Q: The target is an M91 family zinc metallopeptidase from Gammaproteobacteria.

Target sequence: MTIQVIGVNGLSDLQAALYFDSAKTYLSQSNLAAFLISQLEAIPEVLTIKVEVSPNNSCNDNWASSQGTAGTITWNIASRLQVTENPVSRPTAYPFSHMLSTLRPQRRDELSPALILMHEMGHACQAMSGANQDEMLNENRNQDGTLNILAIENINVQAIENTVAMELSEAGCREGIRWDYLDAKALQSR

Starting minibinder: MKELRMMKIFLLIAVIEFKLEKLYKKLKKAKSKKEKKEIKKEIKKLKKKRNKLEEAFEEVEKE

Folding the sequences together gives this model.
């Protein structure tokens, strides 16, 4: 298994796996998300996803594979639930329906915790595929040859996040979209 | 590795799809024939790149 899911900050590994499986189920309504996740699961390099529930602002810092790995993501699923809205219990199937609703956007101009996770997995895809170095994406490199972080973030948003958000919206979900990485803060602050 | 190459090609196609959507919206708002012609030229260029990437994806998938 090349995606390793662990619980941190009071979450068990079993709870972390359930949250990740719920996010994957939600995201898989997008063809792009389903495909990219399946490729990350198929490669030998391990992507580690640390799942947490924290009252503080979390860093979803998911840069860059280290030697022999696909990188590490820290995914805080609770901060949005505490700051913007209380989750509403749904009358449908008890465990999966409730977990899916807590991971979905609460407002039309909001990025869900699941889509935020997909954005971070998108960075693993960019790194592992060599897309950051591809000639067709010259904007990913500064004139001195180093990586342009903002350009890499904008490509993630434009190619991965927005595509997944639009495909989820076509499936009836309420994901927000943004044109550029920095515009996402304006959409989330509304 | 097949997975990494497929992943890269899919990402490049997704970038093109996003750029095409922006260009179609820009074309709809364009007022002049000169601006419309320039936008259509870029759309055609991106579609050609997309077709080549789709062919490449199919070849890698068969490996």
């Amino acid at each position: 298994m090349t995606i390793q899911v662990i619980g941190v900050n009071g979450l068990s590994d079993l709870q972390a796996a359930l949250y990740f499986d719920s996010a994957k189920t939600y995201l898989s309504q997008s063809n792009l998300a389903a495909f990219l996740i399946s490729q990350l699961e198929a490669i030998p390099e391990v992507l580690t996803i640390k799942v947490e529930v924290s009252p503080n602002n979390s860093c979803n810092d998911n840069w860059a594979s280290s030697q022999g790995t696909a990188g590490t993501i820290t995914w805080n699923i609770a901060s949005r639930l505490q700051v913007t809205e209380n989750p509403v219990s749904r009358p449908t199937a008890y465990p999966f329906s409730h977990m899916l609703s807590t991971l979905r956007p609460q407002r039309r101009d909001e990025l869900s915790p699941a889509l935020i996770l997909m954005h971070e997995m998108g960075h693993a895809c960019q790194a592992m595929s060599g897309a950051n170095q591809d000639e067709m994406l010259n904007e990913n490199r500064n004139q001195d040859g180093t990586l342009n972080i903002l350009a890499i973030e904008n490509i993630n948003v434009q190619a991965i996040e927005n595509t997944v958000a639009m495909e989820l919206s076509e499936a009836g979900c309420r994901e927000g979209i943004r044109w550029d990485y920095l515009d996402a803060k304006a959409l989330q602050s509304r | 590795m097949k997975e990494l190459r497929m992943m890269k090609i899919f990402l490049l196609i997704a970038v093109i799809e996003f750029k095409l959507e922006k260009l179609y919206k820009k074309l709809k708002k364009a007022k002049s024939k000169k601006e419309k012609k320039e936008i259509k030229k870029e759309i055609k260029k991106l579609k050609k790149k997309r077709n080549k990437l789709e062919e490449a994806f199919e070849e890698v998938e068969k490996e």

A: Every structure and binding outcome here comes from computation, and nothing has been measured.

Q: What does L4N+A14P do to the binder's first helix?

A: It brings a large predicted loss. L4 rests against the target's I43 and M128, and A14 against its A159, but the new design has no reliable placement. Proline in mid-helix removes a backbone hydrogen bond donor and is a plausible culprit, though its effect cannot be separated from that of N4.

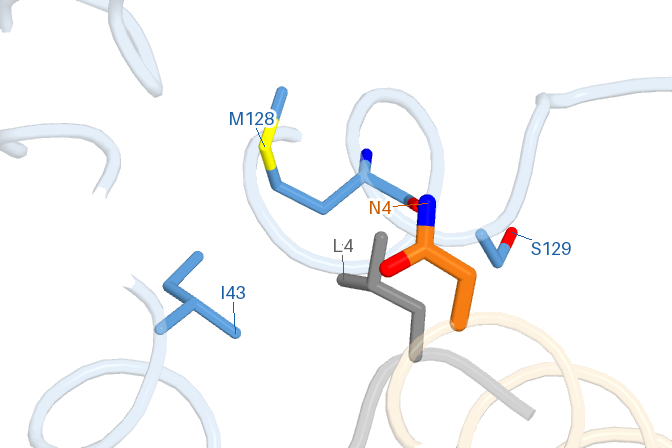
L4N is shown with target residues I43, M128 and S129, with the old side chain gray, the new one orange and the target's residues blue. Dashes in these pictures mark polar contacts in a single prediction; a bond that most other predictions lack is treated as absent in the text.

Q: And A14T+V15A, in the same helix?

A: The pair is predicted to be harmful, and again the binder's position is uncertain. V15 lies against the target's L137 and A159, and alanine offers less nonpolar surface to cover them. Threonine also suits a helix less well than A14 does. Either could contribute, and the starting sequence remains the working design.

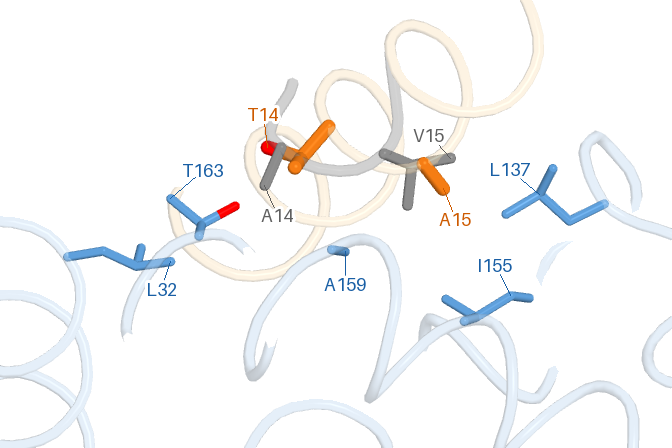
V15A and A14T are shown with target residues L32, L137, I155, A159 and T163.

Q: How does M1S+E3P+F18V+K28S fare?

A: It gives a predicted gain and becomes the working design. P3 keeps the contacts of E3 with the target's Q39, A42 and I43, and proline is usually comfortable near the start of a helix. S1 gives up the target's I43 and P44, while V18 keeps its Q158 but loses W179. Binder position 28 has no lasting contact either way. These contacts do not explain the gain, and no single replacement can take the credit.

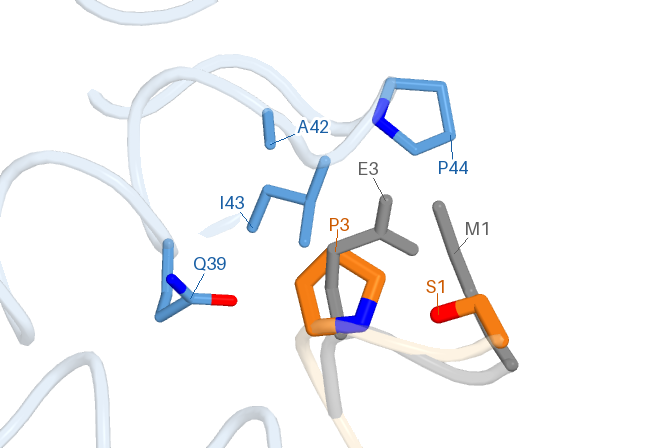
E3P and M1S are shown with target residues Q39, A42, I43 and P44.

Q: What about K8N alone?

A: The result is a predicted loss. In the first helix, K8 lies against the target's S129 and forms a salt bridge with D134 in a target loop. Asparagine, shorter and uncharged, hydrogen bonds to the backbone of S129 but no longer meets D134. The new bond apparently does not make up for lysine's reach and charge.

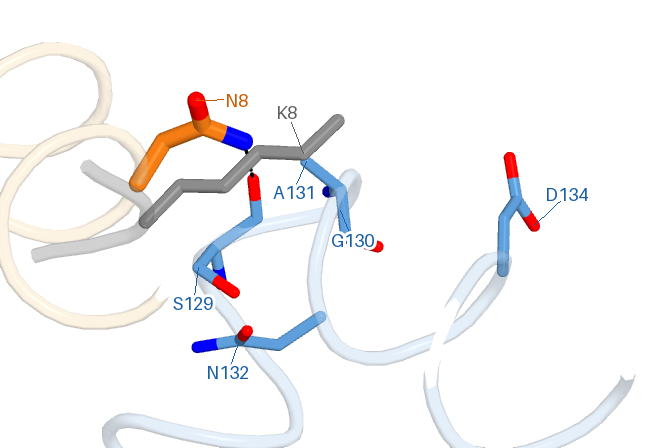
K8N is shown with target residues S129, G130, A131, N132 and D134.

Q: What happens with A14R?

A: It is predicted to be helpful and joins the working design. A14 only grazes the target's A159, whereas arginine lays its long side chain against that residue and hydrogen bonds to T163. The binder's V18 also gains contact with A159. This stretch of target helix seems to suit a residue with a nonpolar stem and a polar tip.

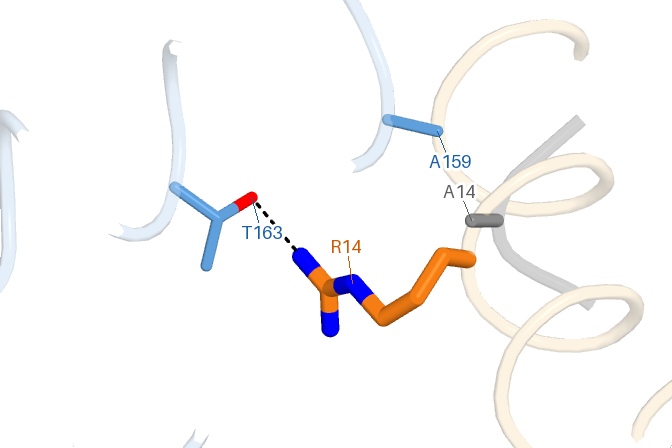
A14R is shown with target residues A159 and T163.

Q: How does K8Q compare with that design?

A: The predicted loss is large. K8 touches the target's S129, A131 and D134, with a salt bridge to D134, while glutamine keeps only S129. Elsewhere, the binder's P3, L4 and I16 lose contact with the target's Q39, I43 and M136, respectively. Since both neutral amides do worse, lysine's length or charge may help seat the whole helix.

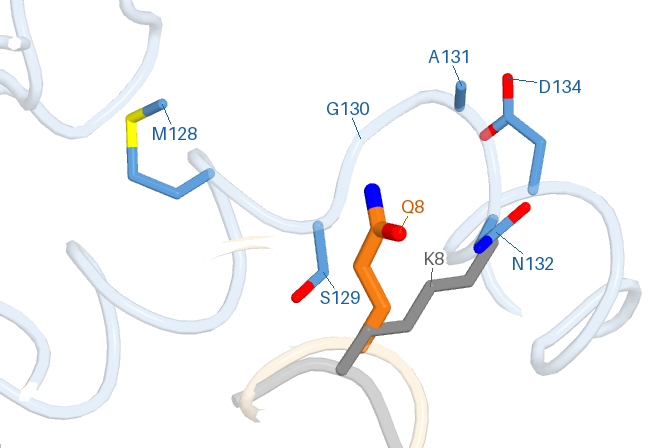
K8Q is shown with target residues M128, S129, G130, A131, N132 and D134.

Q: And M7Y, one position earlier?

A: This is predicted to be very harmful. M7 nestles against Q39 and C125, which belong to different target helices, and with tyrosine the binder finds no dependable pose. A flexible methionine may fit a space that cannot take a rigid ring, though there is no trustworthy structure to confirm a clash. M7 stays.

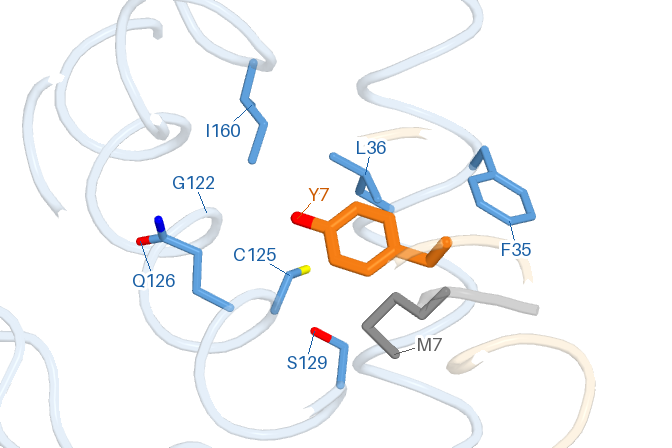
M7Y is shown with target residues F35, L36, G122, C125, Q126, S129 and I160.

Q: What comes of I16A?

A: It yields a predicted gain and is carried forward. I16 presses on the target's M136, which alanine merely brushes. The binder's V15 gains contact with the target's I155, while L12 loses the target's M136 and K8 loses its salt bridge to D134. That bridge is therefore not essential in every setting. The contacts explain little of the gain, but alanine may favor the helix or let it settle differently.

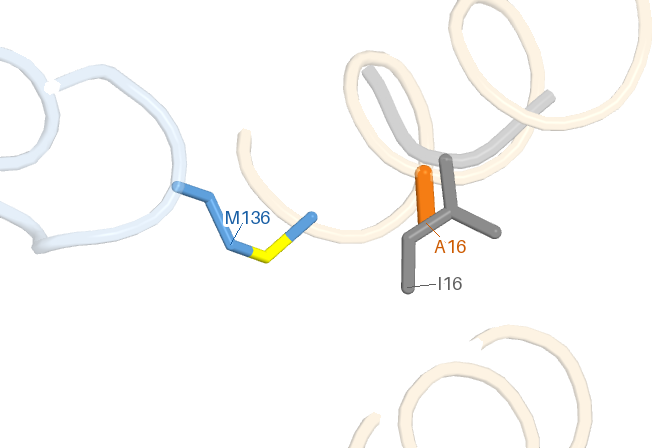
I16A is shown with target residue M136.

Q: What about L53H, in the binder's second helix?

A: Histidine is predicted to be harmful here. Both side chains hardly touch the target's M136, so the effect looks indirect. The binder's K49 loses its salt bridge to the target's E135 and its contact with M136, although the binder's L12 regains M136. Leucine may hold the second helix in a better position, and it is retained.

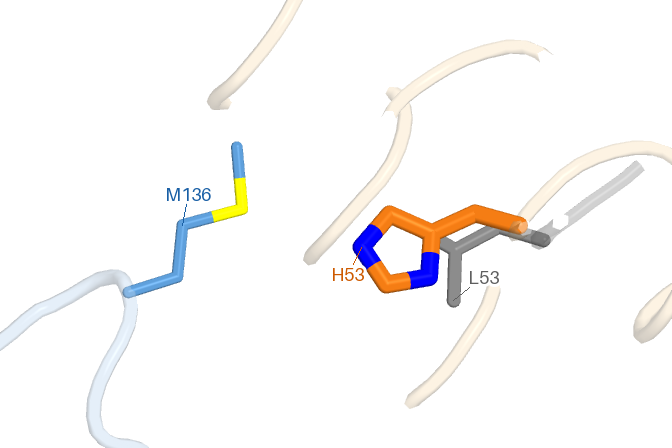
L53H is shown with target residue M136.

Q: Back in the first helix, what does K22S do?

A: It is predicted to be harmless, with no clear advantage. K22 hydrogen bonds to the target's Q158, and serine makes no lasting contact. Meanwhile, the binder's K19 gains a salt bridge to the target's E139, and L12 touches the target's M136. These may offset the missing bond, or that bond may matter little. The working design keeps K22.

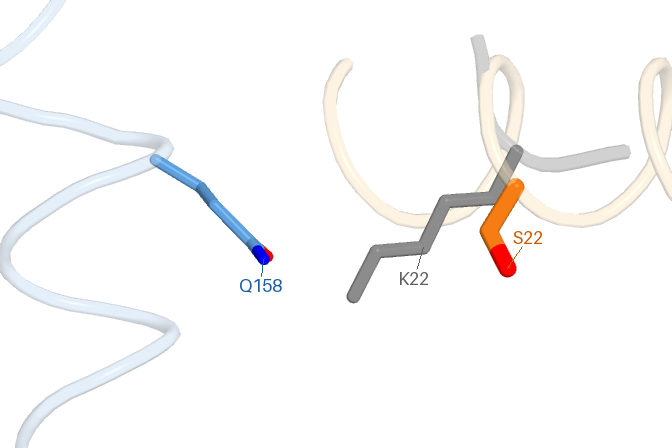
K22S is shown with target residue Q158.

Q: How does M6L+V15Y turn out?

A: The pair brings a predicted gain, and both enter the working design. V15 contacts the target's M136, L137 and I155. Tyrosine keeps these, extends to A131 and A159, and both touches and hydrogen bonds to Q126. A broad ring with a hydroxyl suits such a mostly nonpolar patch with a polar neighbor.

L6 only skims the target's F35 and Q39, where M6 rests on F35. The binder's L12 also gains the target's A131 and M136, and R14 bonds to the backbone of the target's Q158. Y15 looks the likelier contributor, but neither replacement is tested alone.

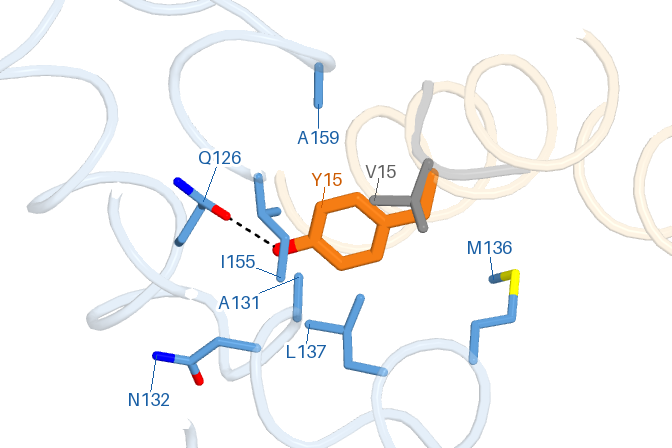
V15Y is shown with target residues Q126, A131, N132, M136, L137, I155 and A159.

Q: What follows from L12N+K49L, with a replacement in each helix?

A: A predicted loss follows. L12 covers the target's A131, D134 and M136, while K49 touches M136 and forms salt bridges with D134 and E135. Both new residues contact the target's L137 instead, and the binder's Y15 and K19 also lose M136. Removing nonpolar cover and a positive charge beside acidic residues could each be costly, so the blame cannot be assigned.

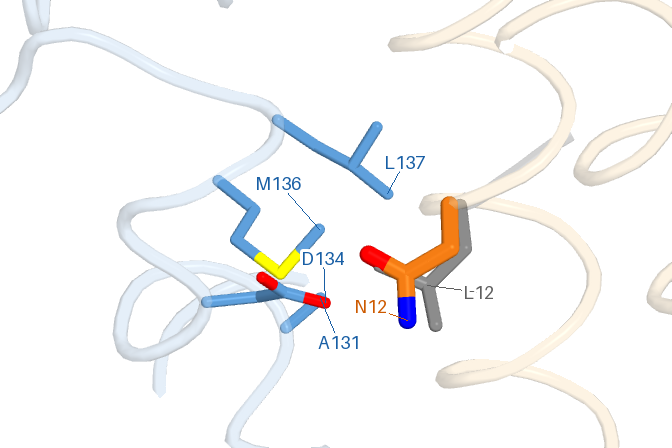
L12N is shown with target residues A131, D134, M136 and L137.

Q: And P3A+L6A+K8I+V18M?

A: This set gives a large predicted loss, with the binder in a different pose. A3 leaves the target's A42 and I43 and just grazes F35 and Q39. Neither A6 nor M18 holds a contact, whereas V18 sits on the target's Q158 and A159. I8 adds the target's C125 and Q126 to the S129 and A131 that lysine touches. Extra contact at one position evidently does not rescue the shifted arrangement, and no replacement can be singled out.

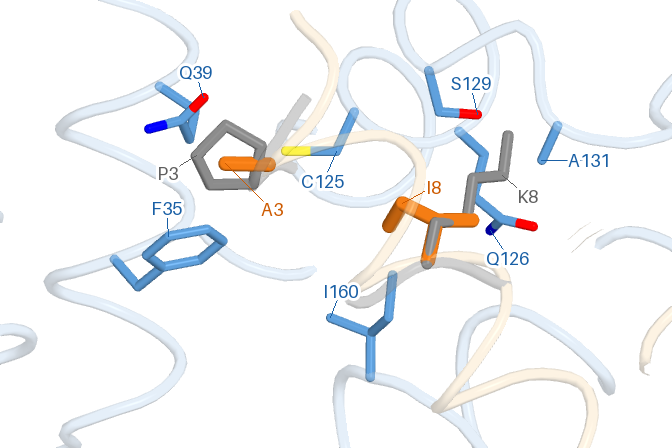
K8I and P3A are shown with target residues F35, Q39, C125, Q126, S129, A131 and I160, with the old binder laid onto the new pose.

Q: What is the effect of F10V?

A: It is predicted to be helpful and is adopted. F10 contacts the target's L32 and F35, and valine keeps only F35. However, the binder's M7 now reaches the target's L40, L11 reaches L36, and R14 reaches L32 while losing its bond to the Q158 backbone. The smaller side chain probably lets its neighbors settle against this nonpolar target helix.

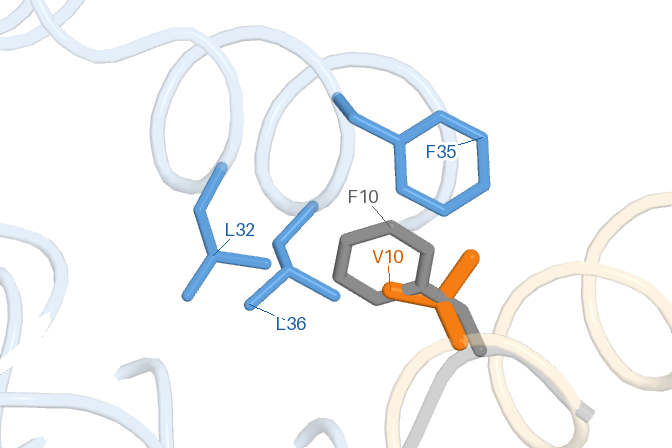
F10V is shown with target residues L32, F35 and L36.

Q: What does A16S change?

A: The prediction is essentially unchanged. Serine, like alanine, makes only glancing contact with the target's M136. Together with the earlier isoleucine comparison, this suggests that small size matters more here than polarity. A16 stays in the working design.

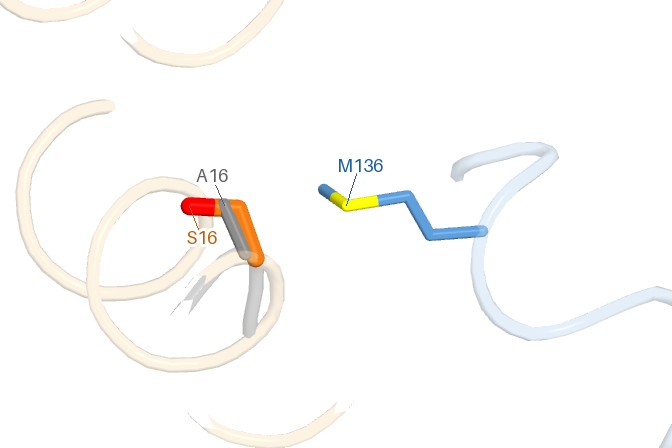
A16S is shown with target residue M136.

Q: How about L6W+K8A+L12G+R14T?

A: The combination is predicted to be very harmful. T14 keeps the target's A159 but lacks arginine's contact with L32 and its hydrogen bonds to T163 and the A159 backbone. G12 gives up the target's A131, D134 and M136, barely reaching L137, and glycine tends to weaken helices. W6 rests on the target's F35, and A8 touches S129 in place of A131. The binder's Y15 also loses its bond to the target's Q126, and M7 loses the target's L40 and S129. Several of these changes could share the cost.

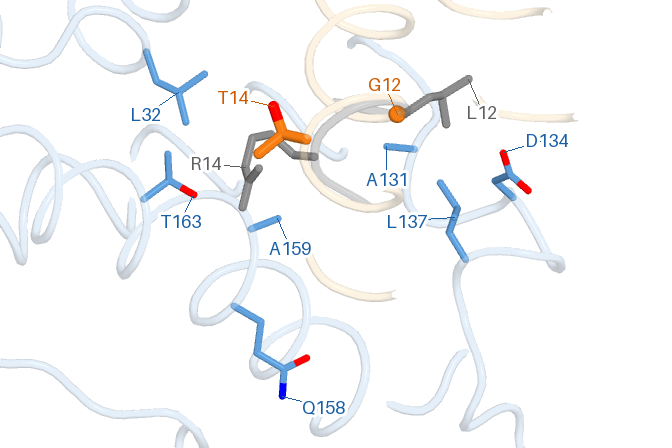
R14T and L12G are shown with target residues L32, A131, D134, L137, Q158, A159 and T163.

Q: And L4R?

A: It is predicted to be harmless but no better, so L4 stays. Leucine contacts the target's I43 and M128. Arginine keeps M128, adds S129 and forms a salt bridge with E45, while both it and the binder's P3 lose the target's I43. The charge pairing seems to balance the lost nonpolar contact.

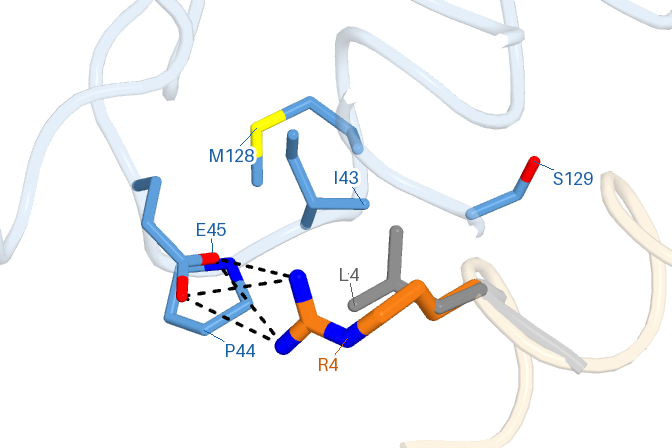
L4R is shown with target residues I43, P44, E45, M128 and S129.

Q: Which design is best overall?

A: It is the working design carrying M1S+E3P+M6L+F10V+A14R+V15Y+I16A+F18V+K28S, with a large predicted gain over the start and a confidently modelled interface.

Its sequence is: SKPLRLMKIVLLIRYAEVKLEKLYKKLSKAKSKKEKKEIKKEIKKLKKKRNKLEEAFEEVEKE

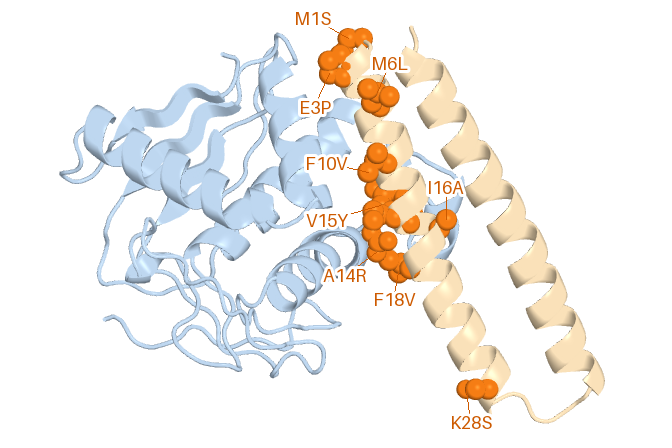
The whole final complex is shown with the target pale blue, the binder pale orange and the side chains that differ from the start as orange spheres.

Q: What does this target want from a binder?

A: The predictions favor a helix with a nonpolar central face. The binder's M7 lies against the target's Q39, L40, C125 and S129, and L11, never varied, against the target's L36, C125 and I160. The binder's P3 and L4 cover the target's I43, though position 4 also accepts arginine.

Farther along, they favor long side chains that combine packing with hydrogen bonding: R14 toward the target's A159 and T163 and, with less direct evidence, Y15 toward the target's Q126 and the patch around L137. Smaller residues do better at binder positions 10 and 16: valine at the first, alanine or serine at the second. Near the target's D134, E135 and M136, the favored designs keep K8, L12, K49 and L53, while the binder's K22 appears dispensable.

The predictions argue against tyrosine at binder position 7, neutral amides at 8 and histidine at 53. Proline or threonine at 14 and asparagine or glycine at 12 also look risky, though they appear only alongside other replacements.